Biochemist: How does a binder grip a surface rich in glycine, alanine and proline, with scattered aromatic and charged side chains? That is the problem posed by this site on a carboxypeptidase regulatory-like domain-containing protein from Gimesia.

The target is MTDWYHRRFGNRLLSELCLLMTACCLSSCSSQEAGPTLVPVSGMVRVNGEPLPKVGISFRPDAEQGNTAPYQPGGAADDTGKYELIAAAKNGAPPGWYKVVVFPYTPPPGSGAPKVKLPTFDKKYSDPATTELRIEVKADAPPGAYDLELK

The starting minibinder, 91 residues long, is GEDEEEYDKYYELGKIDVNELFPGLKDDKLRKEAHQKVLELFEKVPKKNLAKARKIVIEAAEQAKKELKNGSSEEAVNMFIGLLKIALQQL

Co-folded model of the target and the binder:
Amino acid sequence: MTDWYHRRFGNRLLSELCLLMTACCLSSCSSQEAGPTLVPVSGMVRVNGEPLPKVGISFRPDAEQGNTAPYQPGGAADDTGKYELIAAAKNGAPPGWYKVVVFPYTPPPGSGAPKVKLPTFDKKYSDPATTELRIEVKADAPPGAYDLELK
Amino acid sequence: GEDEEEYDKYYELGKIDVNELFPGLKDDKLRKEAHQKVLELFEKVPKKNLAKARKIVIEAAEQAKKELKNGSSEEAVNMFIGLLKIALQQL
Repeated sequence: MTDWYHRRFGNRLLSELCLLMTACCLSSCSSQEAGPTLVPVSGMVRVNGEPLPKVGISFRPDAEQGNTAPYQPGGAADDTGKYELIAAAKNGAPPGWYKVVVFPYTPPPGSGAPKVKLPTFDKKYSDPATTELRIEVKADAPPGAYDLELK
Repeated sequence: GEDEEEYDKYYELGKIDVNELFPGLKDDKLRKEAHQKVLELFEKVPKKNLAKARKIVIEAAEQAKKELKNGSSEEAVNMFIGLLKIALQQL
């Protein structure tokens, strides 16, 4: 009864063929294609403890901390101040240390009226040379590890 | 009114081409993924708001390129998708 689920959506061929193809490609972890390893990253952005909505966020690999990843994750904070990172057009970011910069975002015309304040923040957070925000992306990070606290 | 020419209709329904928004983008896989993401986001937009959505796409791309200057094309695309997800949710 559940066998058709495996045939139908998990493996376009047969589940047994999928396992064989995995063995040919190296390991049996998953049938995922070899691509960038991305860790899901989401968090809250705050300024002086209050949510900072509608800002752009860029994670710059911190080469001084050994991060030479070729990807430059980015995202934006929603109306509640929550953000999610995108790298290579997919959710997440490669593991490693990043310098985090935050940019003011002017909503496009017609996007609707904001219901929350748009507080200002120190310009040092908008420059990779002056930002003090540092985040390590890793697979086992606890909740809140990616929250950004601006002053 | 509707026009006999189909291209106006498809233009509003997601004919936005990432190549036209990011003309220096060299990575074909990234371009394809970004284009698919834009189409997915457009399909969720109510028909009455498609003209607004198209404007938002163009402005988000311009803002992403502006914030990232010269545009590492990948960084600009990632920012653009992030901005789009939020801005189109409101429609």

Structural biologist: It lays helix 4 across the target's strands and loops, flanked by helices 2 and 3. Each effect rests on a model's rating of the interface, so structures and outcomes alike are computed, not measured. Every trial is compared with the parent, the best design so far, and only a higher-ranking variant replaces it.

Biochemist: What does E74Q do, in the binder's helix 4?

Structural biologist: It ranks far lower. The glutamate lies against target Y71, while the glutamine variant cannot be placed reliably. The mutation removes a charge, but there is no salt bridge to lose, so the contacts leave the drop unexplained.

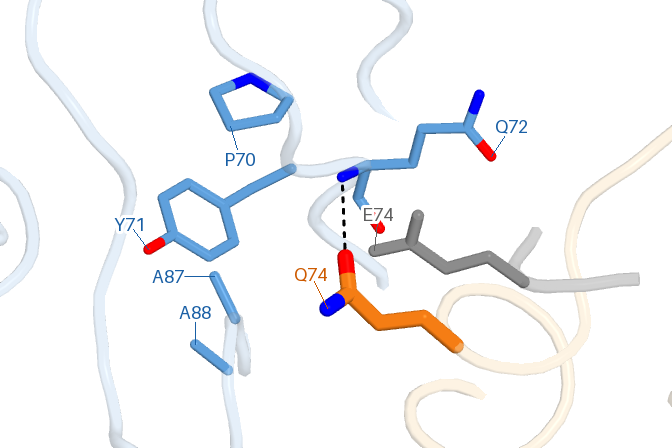
E74Q near target Y71, Q72 and A88, with the old side chain gray, the new one orange and target residues blue. Each close-up shows one of several predicted models, with close polar atoms joined by dashes; the description keeps to bonds found in a majority of the models.

Biochemist: And G82A, in the same helix?

Structural biologist: That ranks higher and becomes the parent. Glycine only grazes target G75, A76 and I86, whereas alanine settles against G75. Its methyl probably fills space over the bare backbone and steadies the helix, outweighing a few lost contacts, including binder S72's hydrogen bond to target Q72.

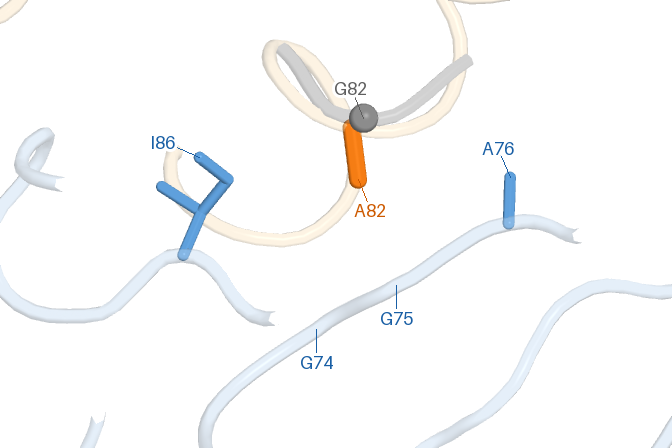
G82A beside target G74, G75, A76 and I86.

Biochemist: What about A60W, in helix 3?

Structural biologist: The design falls far lower. The alanine has no consistent target partner, and tryptophan leaves the binding arrangement uncertain. Its large ring may crowd the interface or the binder's own helices.

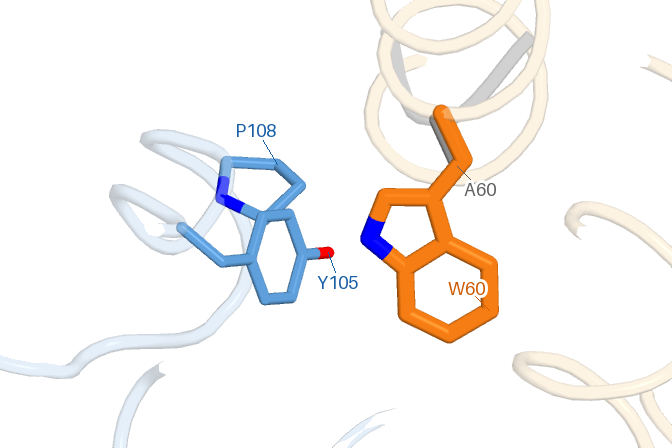
A60W laid onto the earlier design's pose, near target Y105 and P108.

Biochemist: How does E33Q+I56V+E75L+A82M fare?

Structural biologist: Far lower, with no dependable complex. In the parent, binder E33 in helix 2 forms a salt bridge with target K90, and I56 in helix 3 brushes target P108. Binder E75 and A82 meet target Q72 and G75. Methionine may overfill the space that suits alanine, but no mutation is isolated.

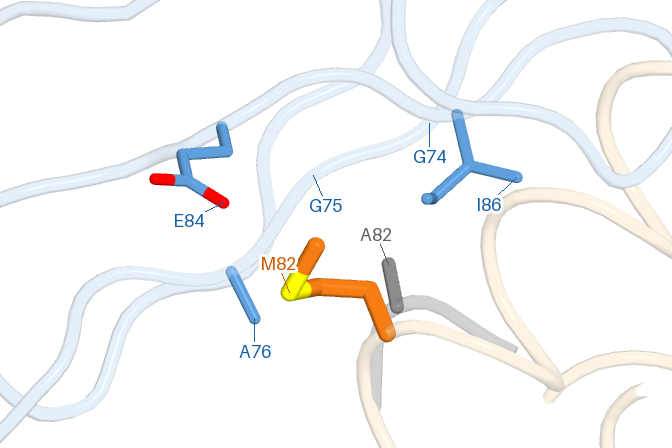
A82M laid onto the earlier design's pose, by target G75, A76 and I86.

Biochemist: And E33Q+E74D+I86Y+Q89I?

Structural biologist: This set ranks lower. In helix 4, the tyrosine keeps isoleucine's contacts with target A76, A77 and D78 and adds Y105 and P107. But binder Q33 loses the salt bridge, I89 loses a faint touch on target D78, and position 74 has no steady partner before or after. A wider reach at one position does not ensure a better design.

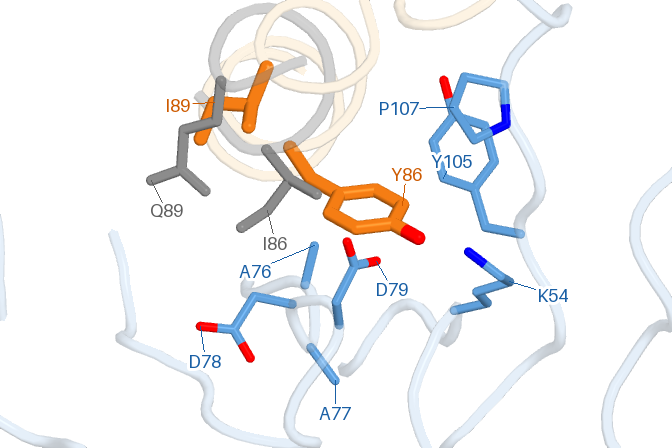
I86Y+Q89I with target A76, A77, D78, Y105 and P107.

Biochemist: What comes of I81V, in helix 4?

Structural biologist: It comes out lower. Both side chains rest on target I86 and A89, but valine has one carbon fewer and presumably fills this nonpolar patch less well. Elsewhere, binder M79 leaves target S58, and binder E74 gains a hydrogen bond to target A88's backbone.

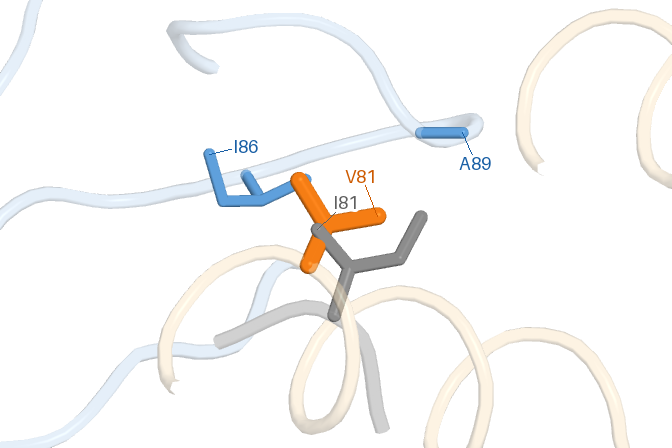
I81V against target I86 and A89.

Biochemist: What about K37D, in helix 2?

Structural biologist: The ranking is far lower. Lysine only skims target A89 and N91, and aspartate only A89. However, binder I81 loses target A89, and binder K85 loses its salt bridge to target E84. A short, negative side chain here seems to unsettle neighbouring contacts.

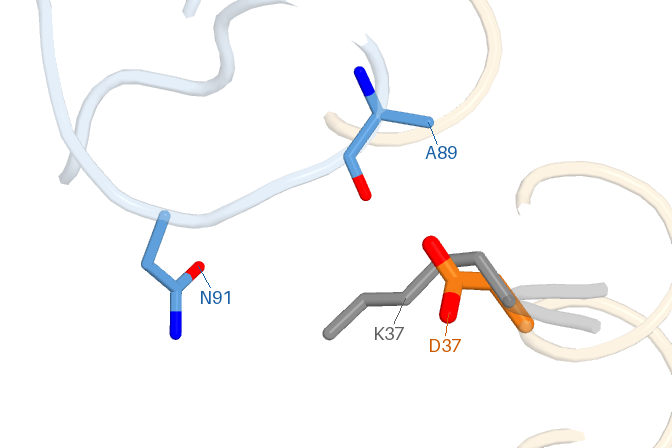
K37D near target A89 and N91.

Biochemist: And M79Q+I81F+I86T+A87G, all in helix 4?

Structural biologist: Far lower, and the model finds no convincing placement. In the parent, binder M79 covers target S58 and F103, I81 covers target I86 and A89, binder I86 spans target A76 to D78, and A87 grazes target Y105 and P108. Adding polarity, bulk and flexibility together plausibly spoils this nonpolar face, though the blame cannot be divided.

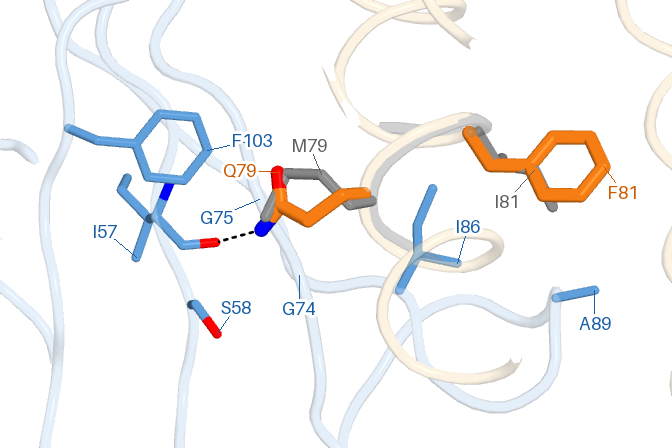
M79Q+I81F with target S58, G75, I86, A89 and F103.

Biochemist: What does K29E do, in helix 2?

Structural biologist: The ranking is about level, so the parent stays. The lysine has no lasting contact, and the glutamate comes near a like charge, the target's E33. This position appears peripheral enough to tolerate either charge.

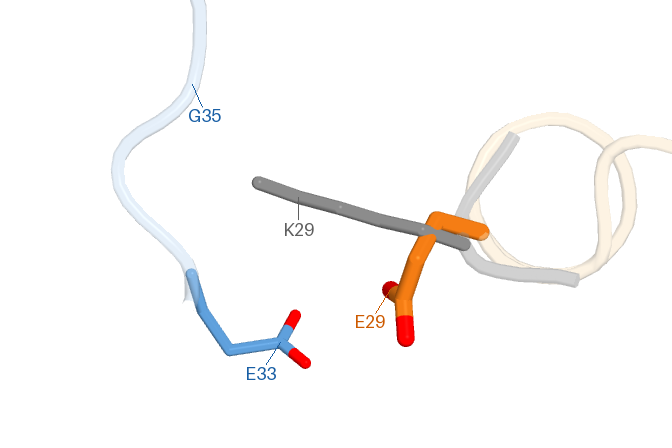
K29E near target E33 and G35.

Biochemist: How about E33N+K37N+I56V+E74I?

Structural biologist: Together they rank lower. Binder N33 and N37 hydrogen-bond to the backbone of target A88 and A89 respectively, but the salt bridge to target K90 goes. Binder V56 and I74 make only glancing contacts, around target P108 and P70. The new hydrogen bonds apparently fail to offset the other changes.

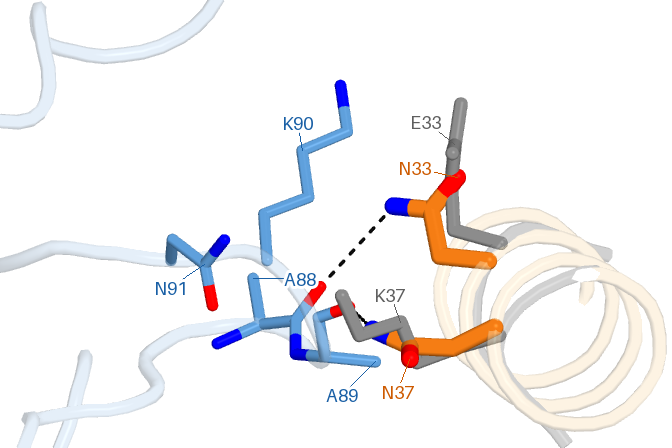
E33N+K37N beside target A88, A89, K90 and N91.

Biochemist: And L91M, at the binder's C-terminus?

Structural biologist: Lower than the parent. Leucine just reaches target G110, and methionine has no regular partner. Farther away, binder L30 loses target A89 and binder E33 its salt bridge, while Q63 and S72 gain hydrogen bonds. These scattered changes offer no clear cause.

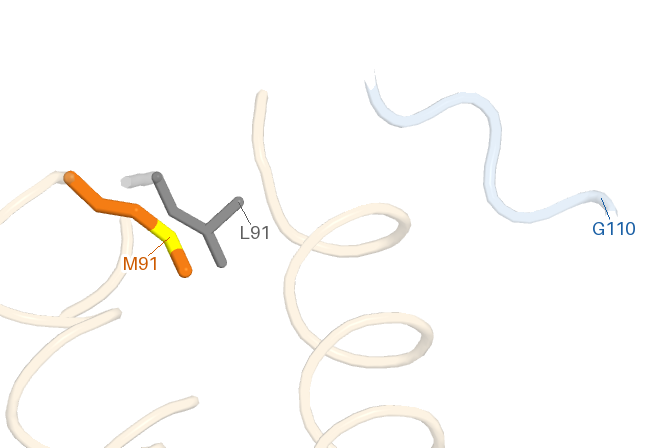
L91M near target G110.

Biochemist: What happens with N78V, in helix 4?

Structural biologist: It ranks far lower. The asparagine nestles against target I86 and A87 and hydrogen-bonds to the backbone of A88 and A89. With valine, no trustworthy complex emerges. Its side chain cannot make those bonds, which would likely leave the loop's backbone unsatisfied.

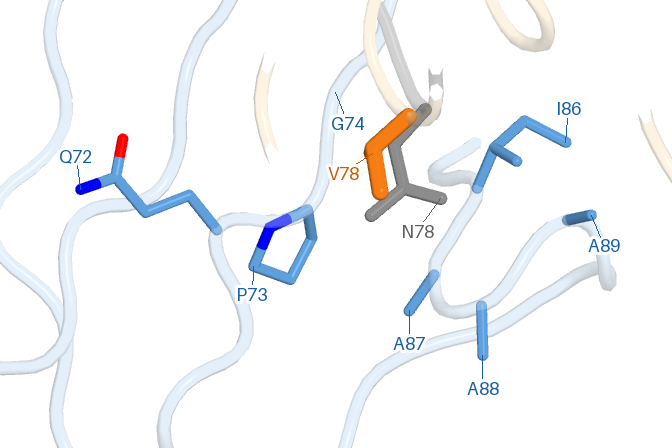
N78V laid onto the earlier design's pose, by target Q72, I86, A87, A88 and A89.

Biochemist: And L30V, in helix 2?

Structural biologist: It ranks higher, giving a new parent. Leucine touches target A88 and A89, and valine only A88. Binder E33 also loses its salt bridge to target K90. The smaller side chain may sit more comfortably against the loop, but the contacts alone do not explain the gain.

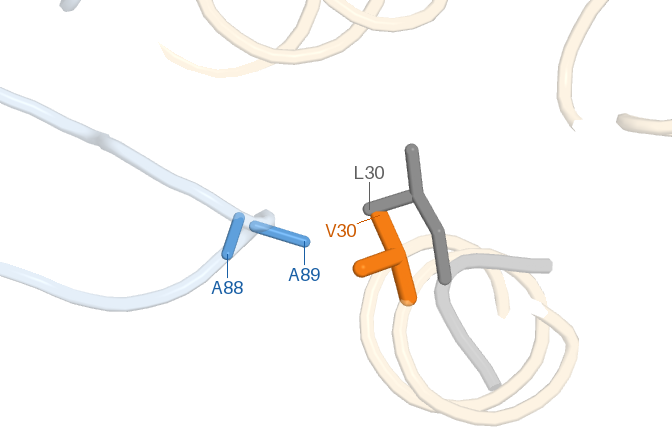
L30V against target A88 and A89.

Biochemist: What about the binder's E33D?

Structural biologist: That one places lower. Glutamate lies along target A89 and K90, while the shorter aspartate hardly reaches them, and binder K29 now sits near the like-charged K90. Since the charge at position 33 is unchanged, reach seems to matter.

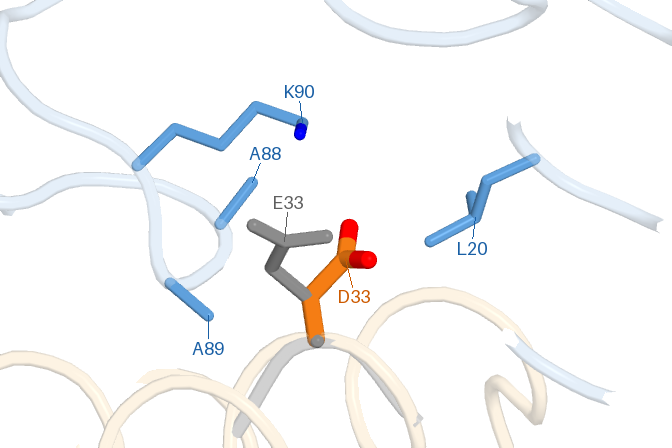
E33D with the old binder laid onto the new pose, near target A88, A89 and K90.

Biochemist: How does K37M+E67L+L68F+I86V do?

Structural biologist: Higher, so all four carry forward. Binder L67 keeps helix 3's contact with target F103, and F68, in the following loop, trades faint contacts with target S58, R60 and Q72 for that same ring. Binder M37 remains marginal, and V86 keeps target A76 and D78 but loses A77. The binder repositions, gaining contacts with target Y71, G75 and P109 while loosening at S58 and Y105. Nonpolar cover for F103 is a plausible benefit, though no single mutation can take the credit.

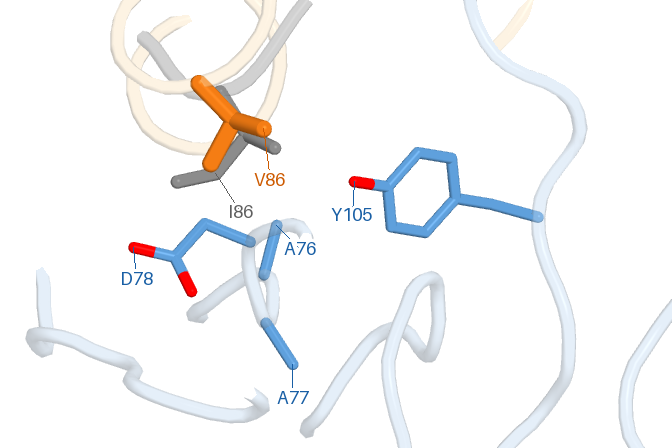
I86V with target A76, A77, D78 and Y105.

Biochemist: And V30L+A34V+Q89L+L91K?

Structural biologist: It roughly ties with the parent, which stays. In helix 2, binder position 30 still meets target A88, and 34 still grazes A89. Positions 89 and 91 lose faint contacts with target D78 and S111, while binder K52 and N78 gain hydrogen bonds to the target's backbone. Restoring leucine shows no net cost here, so effects may cancel or depend on context.

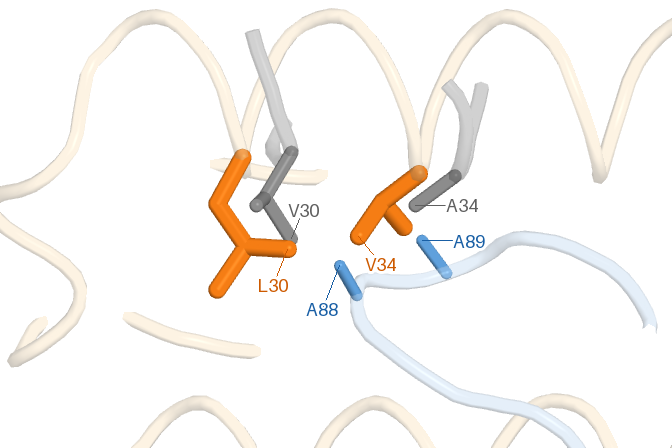
V30L+A34V beside target A88 and A89.

Biochemist: What of the binder's N78D?

Structural biologist: The ranking is essentially unchanged, and the parent is kept. Aspartate preserves the contacts with target I86 and A87 and the backbone hydrogen bonds to A88 and A89. The bond to target Q72 goes, as does binder E74's contact with target Y71. Set beside valine, this suggests that accepting hydrogen bonds matters more than charge.

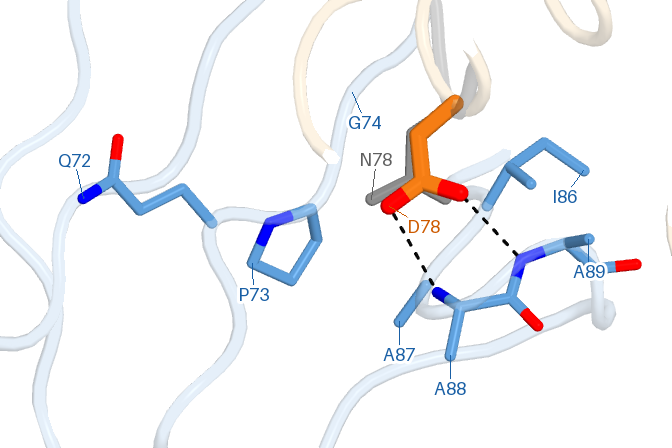
N78D with target Q72, I86, A87, A88 and A89.

Biochemist: Which design is best overall?

Structural biologist: The one carrying L30V+K37M+E67L+L68F+G82A+I86V, which ranks far higher than the start and has a confidently predicted interface.

Its sequence is GEDEEEYDKYYELGKIDVNELFPGLKDDKVRKEAHQMVLELFEKVPKKNLAKARKIVIEAAEQAKKLFKNGSSEEAVNMFIALLKVALQQL

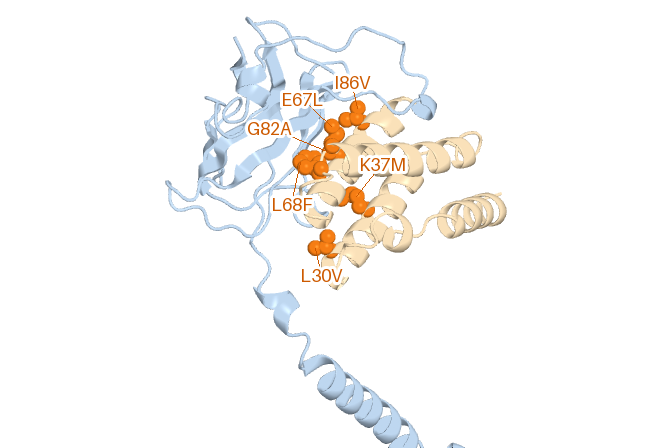
The whole final complex, with the target pale blue, the binder pale orange and side chains that differ from the start as orange spheres.

Biochemist: So what does this target want from a binder?

Structural biologist: The predictions favor a closely fitting helix 4. Binder position 78 needs a short hydrogen-bond acceptor, asparagine or aspartate, for the backbone of target A88 and A89. Alanine suits position 82 over target G75, and isoleucine suits 81 against target I86 and A89. Binder K85 pairs with target E84, and Q90 hydrogen-bonds to target D79, though neither is tested by mutation.

On the flanks, binder L67, F68 and M79 give target F103 nonpolar company, with support only from grouped mutations, and helix 3 covers target P108 to S111. The predictions also favor valine at binder position 30 and a full-length glutamate at 33. They argue against valine at 78 or 81, tryptophan at 60, aspartate at 33 or 37 and, for less clear reasons, glutamine at 74 and methionine at 91.